Student: The target is a GNAT family acetyltransferase from the Terrabacteria group: MKLEMREDRAVLIDDEKVVAYCSFVEEKDVWMIEHTVVDEAYQGQGLAKKVFLKVVQEARKQGKKIVPICSYAIHQFEKDESLKDVLKG

The starting binder is a nanobody, numbered sequentially along its chain: QVQLVETGGGLVQAGGSLRLSCAASGNISSIDLMGWFRQAPGKQRELVAAITSGGLIFYADSVKGRFTISRDNTKGSVYLQMNSLKPEDTAVYYCAASVPVGGYRAELYWGRGTQVTVSS

A model of the two together, with the target as the first chain:
Amino acid sequence: MKLEMREDRAVLIDDEKVVAYCSFVEEKDVWMIEHTVVDEAYQGQGLAKKVFLKVVQEARKQGKKIVPICSYAIHQFEKDESLKDVLKG
Amino acid sequence: QVQLVETGGGLVQAGGSLRLSCAASGNISSIDLMGWFRQAPGKQRELVAAITSGGLIFYADSVKGRFTISRDNTKGSVYLQMNSLKPEDTAVYYCAASVPVGGYRAELYWGRGTQVTVSS
Repeated sequence: MKLEMREDRAVLIDDEKVVAYCSFVEEKDVWMIEHTVVDEAYQGQGLAKKVFLKVVQEARKQGKKIVPICSYAIHQFEKDESLKDVLKG
Repeated sequence: QVQLVETGGGLVQAGGSLRLSCAASGNISSIDLMGWFRQAPGKQRELVAAITSGGLIFYADSVKGRFTISRDNTKGSVYLQMNSLKPEDTAVYYCAASVPVGGYRAELYWGRGTQVTVSS
């Protein structure tokens, strides 16, 4: 599977099919993560975390801060203190 | 399905205070994040403050230290205490709530807005 960034999301691609993505809306210097989606046939393989962390990595690289909107992203930021550096605070 | 009703807006002099309230009704147990956005004439709507059901809090840089968000999860209510108000805080303030939908997606619900006007 290939993990790549697009303009508004991180995507995982398997045989030219997007099987997971994490999408955000940009407001000034803030990325609001609105969706984290995994294809039903690919669930249970940790793909949501892969696309989410790719967005986090890119936010760090670009100096952006994150506000989690979707439940997956909210949960990750609530449980993992190592993400605090990109959390909009 | 969630409905949001804002109260507490009004006219206040610079340096003054206002407290906004937002009451959610409907399926309030499913709400993850509640918060406040604002839109001034000719500007994009912007995040002011938000708070998750687990207590994680966010503020726009322009309001940090002056505004305080709080939440009552059992009532489905969110509050914004606005102190040291400036004319640039003049806007329509919208309550927002995020509700999970299938597959880790979220839907944002919006109130009708309440006008806050800060005179110099």

Where do they meet?

Tutor: The binder's CDR3 loop follows the target strand from E34 to V37 and reaches target I69 to Y72. CDR1 meets target I69 and I74, while CDR2 spans the helix bearing E78 and a patch around V67 and L87. All structures and outcomes here are computed predictions, not measurements.

Student: Binder F58 rests on target V67, P68, L87 and K88, while binder V101 has no stable contact. Are F to H at position 58 and V to I at position 101 tolerated together?

Tutor: No, predicted affinity falls. H58 retains only target P68 and L87, and I101 stays unengaged. Histidine may be too polar for this patch, though neither change is isolated.

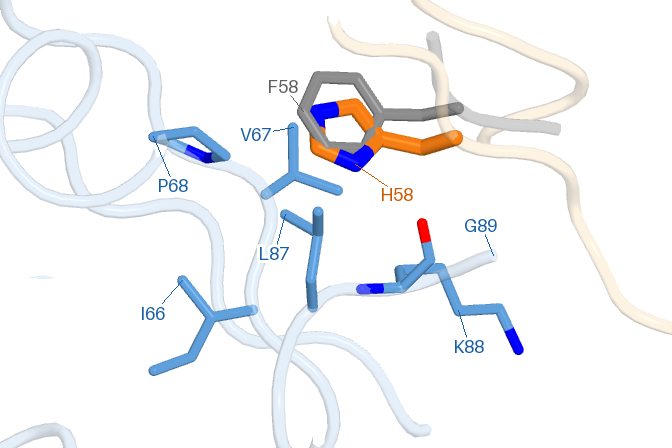
F to H at position 58 near target V67, P68, L87 and K88, with the old side chain gray, the new orange and target residues blue. Dashes in these pictures mark polar contacts in a single prediction; only those that persist from model to model count as bonds in the text.

Student: What is the net effect of F to L at position 58, on that same patch?

Tutor: A large predicted gain, making this the best design so far. L58 touches target V67, L87 and K88. Binder L47 now meets that lysine, while binder D61 loses its salt bridge to it. A nonaromatic hydrophobic side chain probably fits more easily.

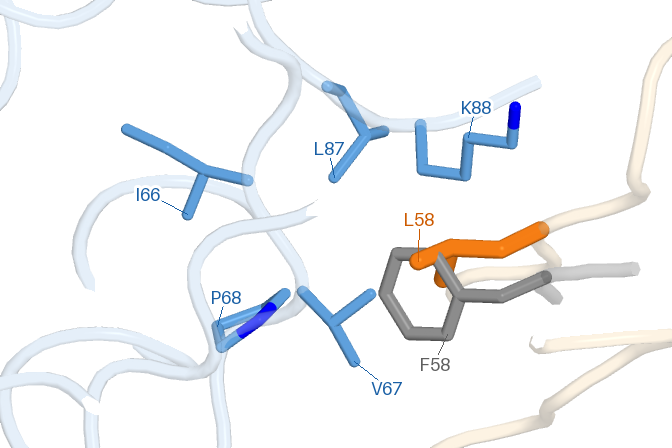
F to L at position 58, near target V67, L87 and K88.

Student: Binder G55 grazes target E78, binder S98 hydrogen-bonds to the backbone of target I69, and binder L108 leans on that isoleucine. Before I order G to M at position 55, S to T at 98 and L to A at 108, do they hurt?

Tutor: Yes, predicted binding suffers greatly. M55 and A108 make no lasting contact, T98 loses the hydrogen bond, and binder L33 leaves target I69. Uncovering that isoleucine may explain the combined loss.

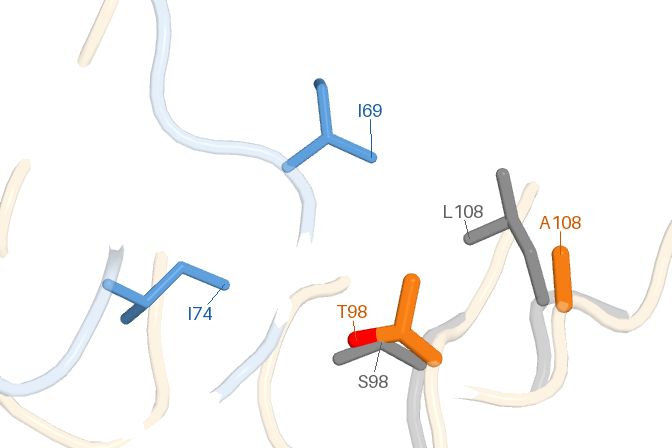
S to T at position 98 and L to A at 108 near target I69 and I74, with the old binder overlaid on the new pose.

Student: Binder L33 touches target I69. Would L to V at position 33 make the binder better?

Tutor: Probably not; it looks far worse. V33 touches target I69 and I74, but binder T52 loses its hydrogen bond to target E78. The shorter, branched side chain may shift the neighbouring packing.

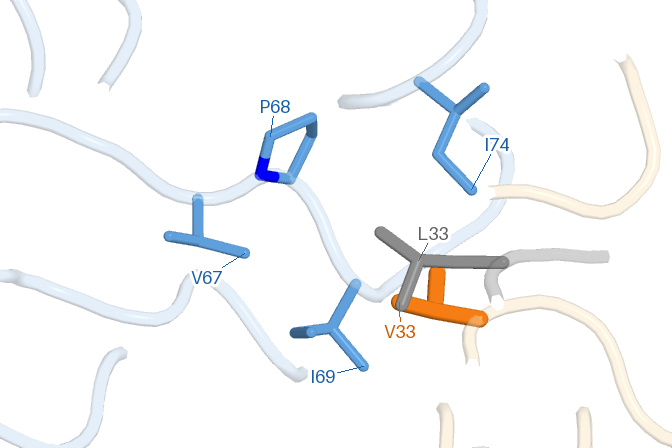
L to V at position 33, near target I69 and I74.

Student: Binder Y59 brushes target K88 and G89. Binder A106 sits against target I69 and C70, bonding backbone to backbone with E34. Do Y to P at position 59 and A to M at 106 weaken or strengthen binding?

Tutor: They sharply weaken predicted binding. P59 remains peripheral, and M106 touches the same three residues without the backbone bond. Methionine may crowd the site, or proline may distort the binder's strand.

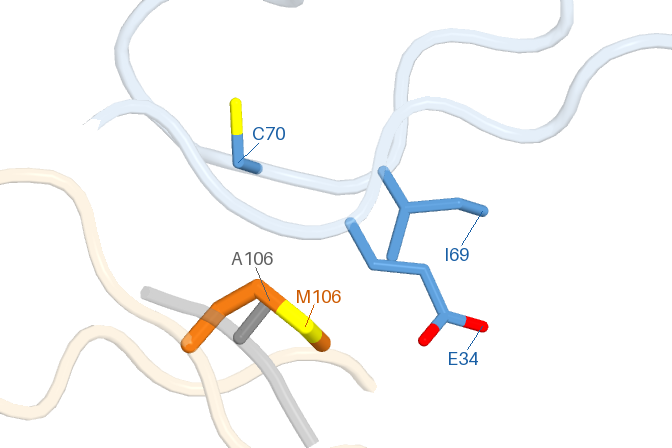
A to M at position 106, near target E34, I69 and C70.

Student: Binder T52 touches target I74 besides bonding to E78, and binder R105 lies on target H35 and V37. What would you anticipate from T to S at position 52, R to Y at 105 and A to S at 106?

Tutor: A steep predicted decline. S52 keeps its bond but loses target I74. Y105 adds a hydrogen bond to target Y21, and S106 trades target E34 and I69 for a bond to the backbone of S71. The new polar contacts apparently cannot repay the losses.

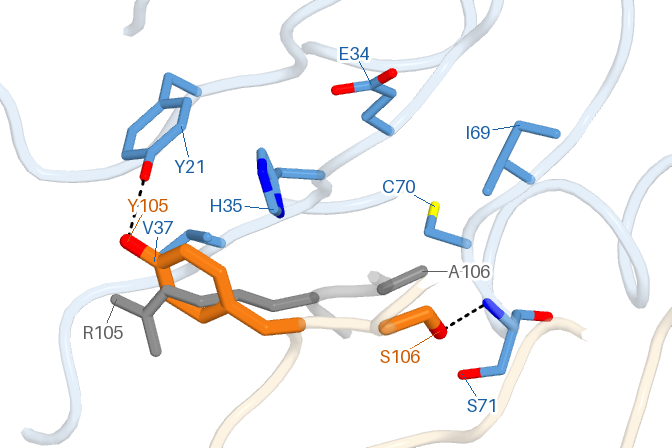
A to S at position 106 and R to Y at 105, near target Y21, E34, H35 and S71.

Student: Binder G54 bonds through its backbone to target E78, and binder L56 covers target F77, E78 and L87. Are T to I at position 52, G to R at 54 and L to F at 56 tolerated?

Tutor: No, modelled affinity drops. I52 meets target P68 and I74 but cannot bond to E78. R54 forms a salt bridge with that glutamate, and F56 keeps leucine's partners. Lost hydrogen bonds, including binder S98's, may outweigh the bridge.

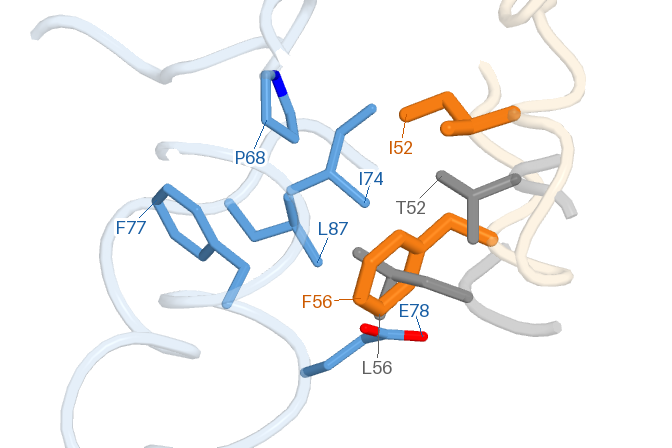
L to F at position 56 and T to I at 52, near target I74, F77, E78 and L87.

Student: Binder D32 touches target I74, close to the similarly charged E78. Binder Y104 contacts target T36 and Y72, with a backbone bond to T36. What is the net effect of D to L at position 32 and Y to W at 104?

Tutor: A predicted gain, and both are carried forward. L32 spreads over target C70, S71 and I74, while W104 keeps tyrosine's contacts and adds target A48. Less charge repulsion and more hydrophobic packing could both contribute.

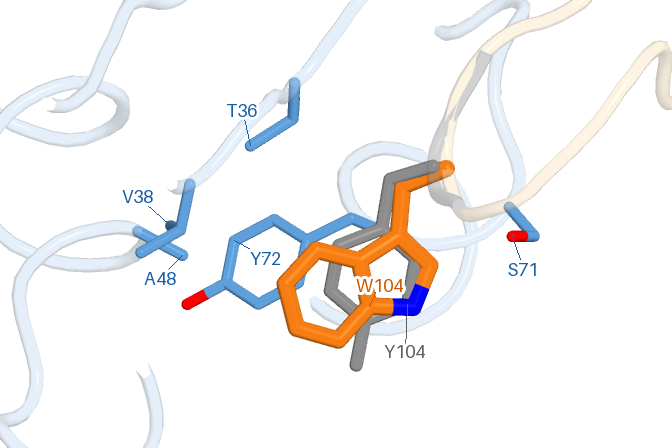
Y to W at position 104, near target T36, A48 and Y72.

Student: Before I order Y to H at position 59, where tyrosine only skims target K88 and G89, does it hurt?

Tutor: No, it is predicted to be essentially neutral, and tyrosine stays. H59 gains a backbone bond with target G89 as binder K64 loses one, possibly an even trade.

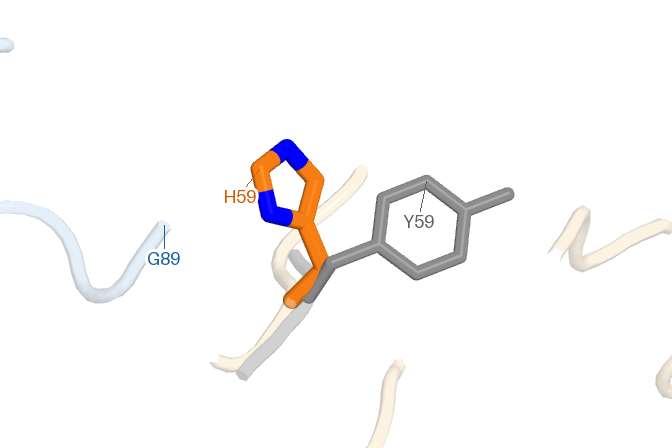
Y to H at position 59, beside target G89.

Student: Would Y to T at position 59 help, together with W to Y at 104, where tryptophan covers target T36, A48 and Y72?

Tutor: Probably not; it looks unchanged, so neither is kept. T59 remains marginal, and Y104 gives up only target A48. This hints that binder L32 matters more than W104 in their joint gain, though the change at 59 clouds the comparison.

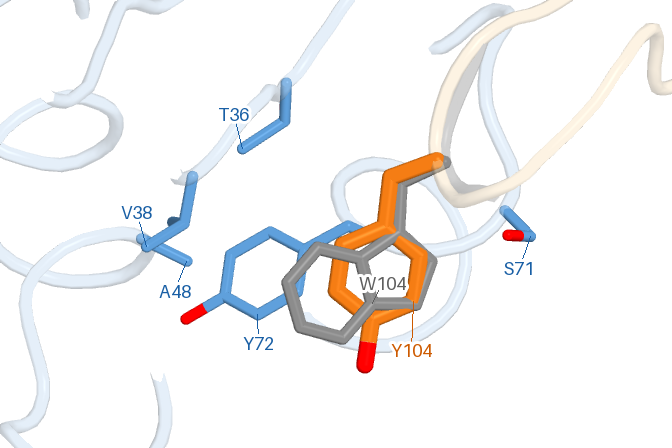
W to Y at position 104, near target T36, A48 and Y72.

Student: Binder T52 and G54 both bond to target E78, and binder L58 covers the target's V67 patch. Do T to E at position 52, G to N at 54 and L to F at 58 weaken or strengthen binding?

Tutor: They greatly weaken it in the prediction. No reliable pose emerges, so contacts cannot explain why. Plausibly E52 repels target E78, and phenylalanine undoes the earlier gain.

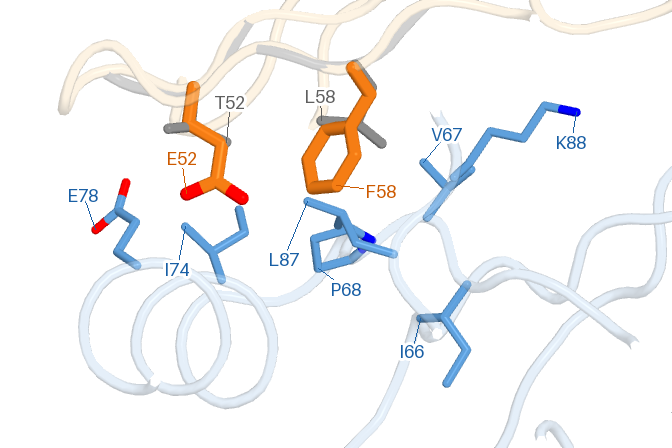
L to F at position 58 and T to E at 52, overlaid on the earlier pose near target V67, I74, E78 and L87.

Student: Binder L108 now touches target M32 and I69. What would you expect from L to V at position 108?

Tutor: Essentially no predicted change, so this step is not adopted. Valine reaches both residues and seems large enough for the job.

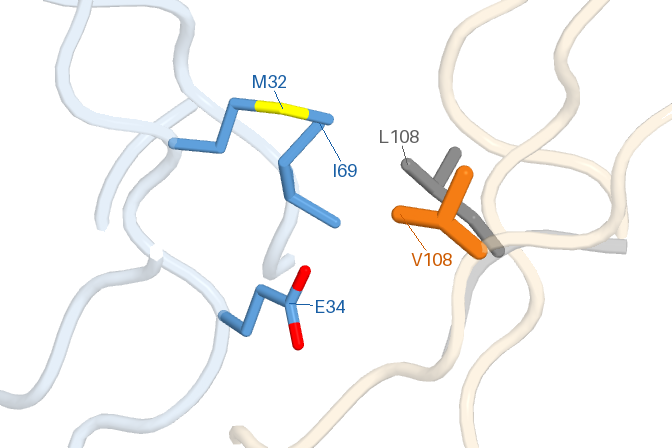
L to V at position 108, near target M32 and I69.

Student: Is T to N at position 52 tolerated, given threonine's hold on target I74 and E78?

Tutor: No, predicted affinity falls steeply. N52 still bonds to target E78 but leaves I74. Binder G54 loses its bond, and binder L56 loses target E78 and L87. Threonine probably suits this spot by offering both a hydroxyl and a methyl group.

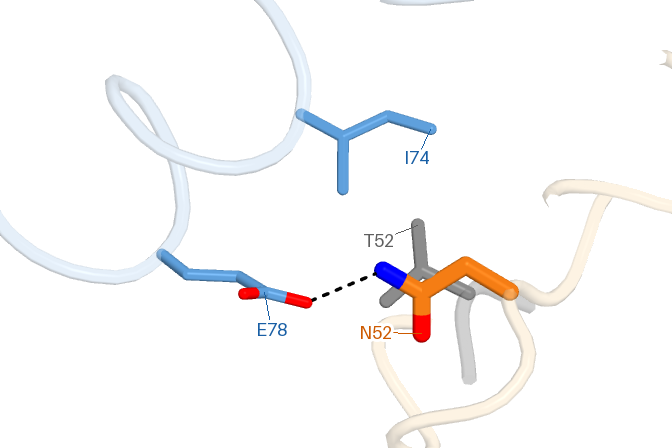
T to N at position 52, near target I74 and E78.

Student: With binder L58 on target V67, L87 and K88, and binder A106 on target E34, I69 and C70, what is the net effect of L to W at position 58 and A to M at 106?

Tutor: A large predicted loss, with no trustworthy pose to inspect. Either larger side chain could be overfilling its site.

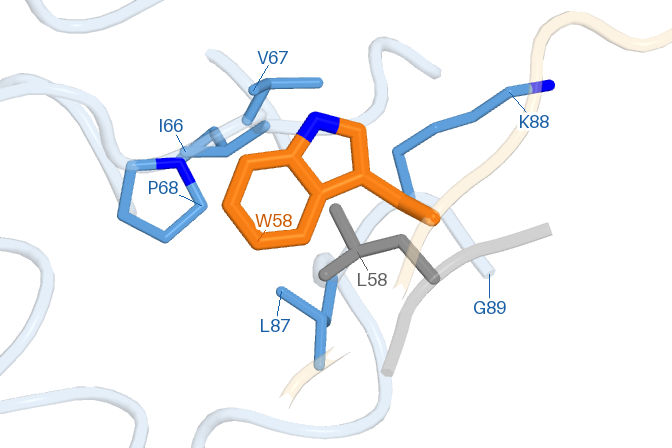
L to W at position 58, near target V67, P68, L87 and K88.

Student: Binder R105 lies along target H35 and V37. Before I order R to H at position 105, does it hurt?

Tutor: Yes, modelled binding suffers badly. Yet H105 keeps both partners and adds a hydrogen bond to target H35. Binder L32 loses target C70, but the contacts hardly explain so large a drop.

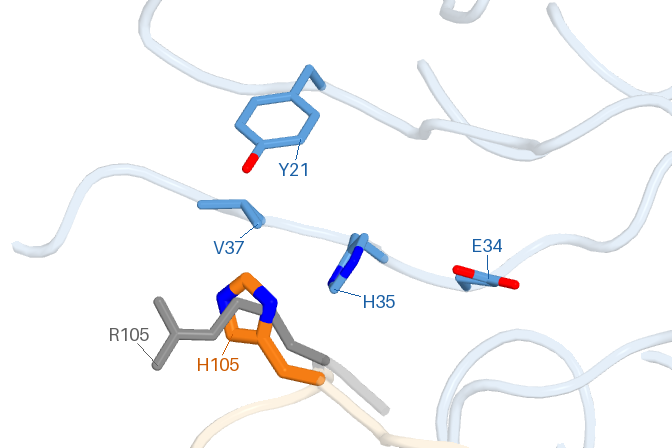
R to H at position 105, near target H35 and V37.

Student: Binder L58 covers the target's V67 patch, binder E107 has no regular partner, and binder L108 meets target M32 and I69. Would L to M at position 58, E to K at 107 and L to V at 108 improve things?

Tutor: Probably, yes; this becomes the best design so far. M58 adds target P68, K107 stays unengaged, and V108 keeps both partners. Valine alone looks neutral, so methionine's flexible reach or the charge reversal may be responsible.

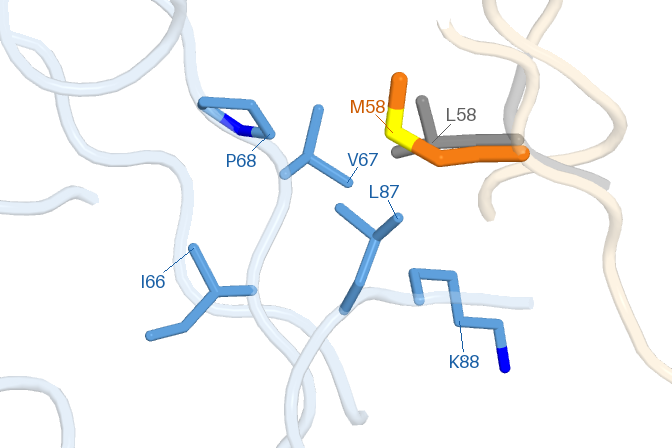
L to M at position 58, near target V67, P68, L87 and K88.

Student: Binder L56 rests on target F77, E78 and L87, and binder A106 still pairs with target E34. Do L to K at position 56 and A to T at 106 weaken or strengthen binding?

Tutor: They weaken predicted binding severely. K56 exchanges target F77 for a salt bridge with E81. T106 bonds to the backbone of target S71 but loses E34 and I69, and binder V108 loses both partners. Again, polar gains seem poor compensation for lost packing.

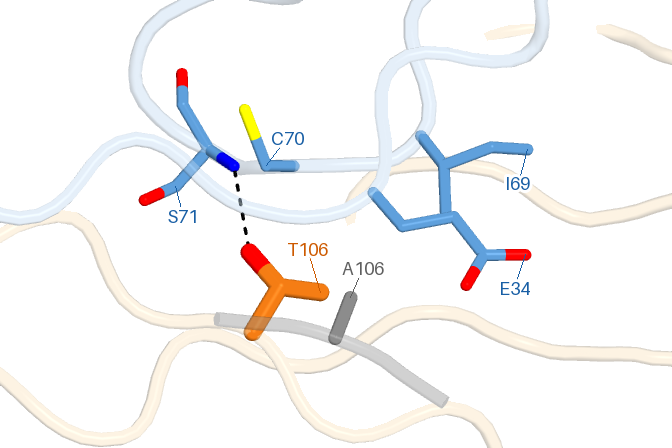
A to T at position 106, near target E34, I69, C70 and S71.

Student: Which design is best overall?

Tutor: The one carrying L32, M58, W104, K107 and V108. Its interface is confidently modelled, and it is predicted to bind far better than the start: QVQLVETGGGLVQAGGSLRLSCAASGNISSILLMGWFRQAPGKQRELVAAITSGGLIMYADSVKGRFTISRDNTKGSVYLQMNSLKPEDTAVYYCAASVPVGGWRAKVYWGRGTQVTVSS

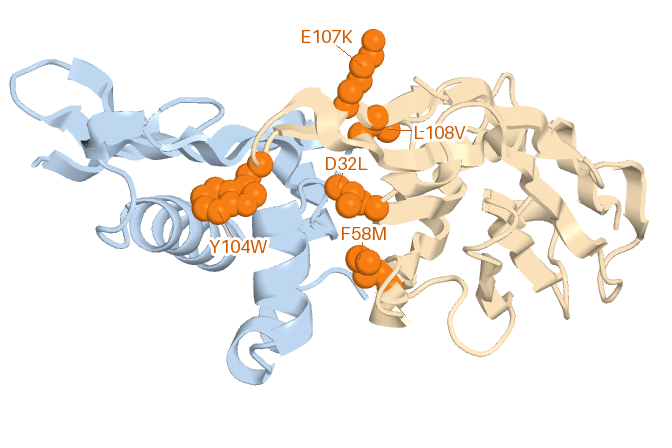
The final complex, with the target pale blue, the binder pale orange and side chains that differ from the start as orange spheres.

Student: What does this target want from a binder?

Tutor: The predictions favor hydrophobic packing around a few well-placed hydrogen bonds. On the binder, that means leucine or methionine at 58, leucine at 33 and probably at 32 and 56, and leucine or valine at 108. Binder T52 and G54 hold target E78, while binder S98 bonds to target I69. Along the target strand, they favor tyrosine or tryptophan at binder position 104, arginine at 105 and alanine at 106, although alanine's replacements all come with other changes.

They argue against rings at 58, replacing T52, acidic side chains near target E78, and giving up packing or backbone pairing for a new polar contact.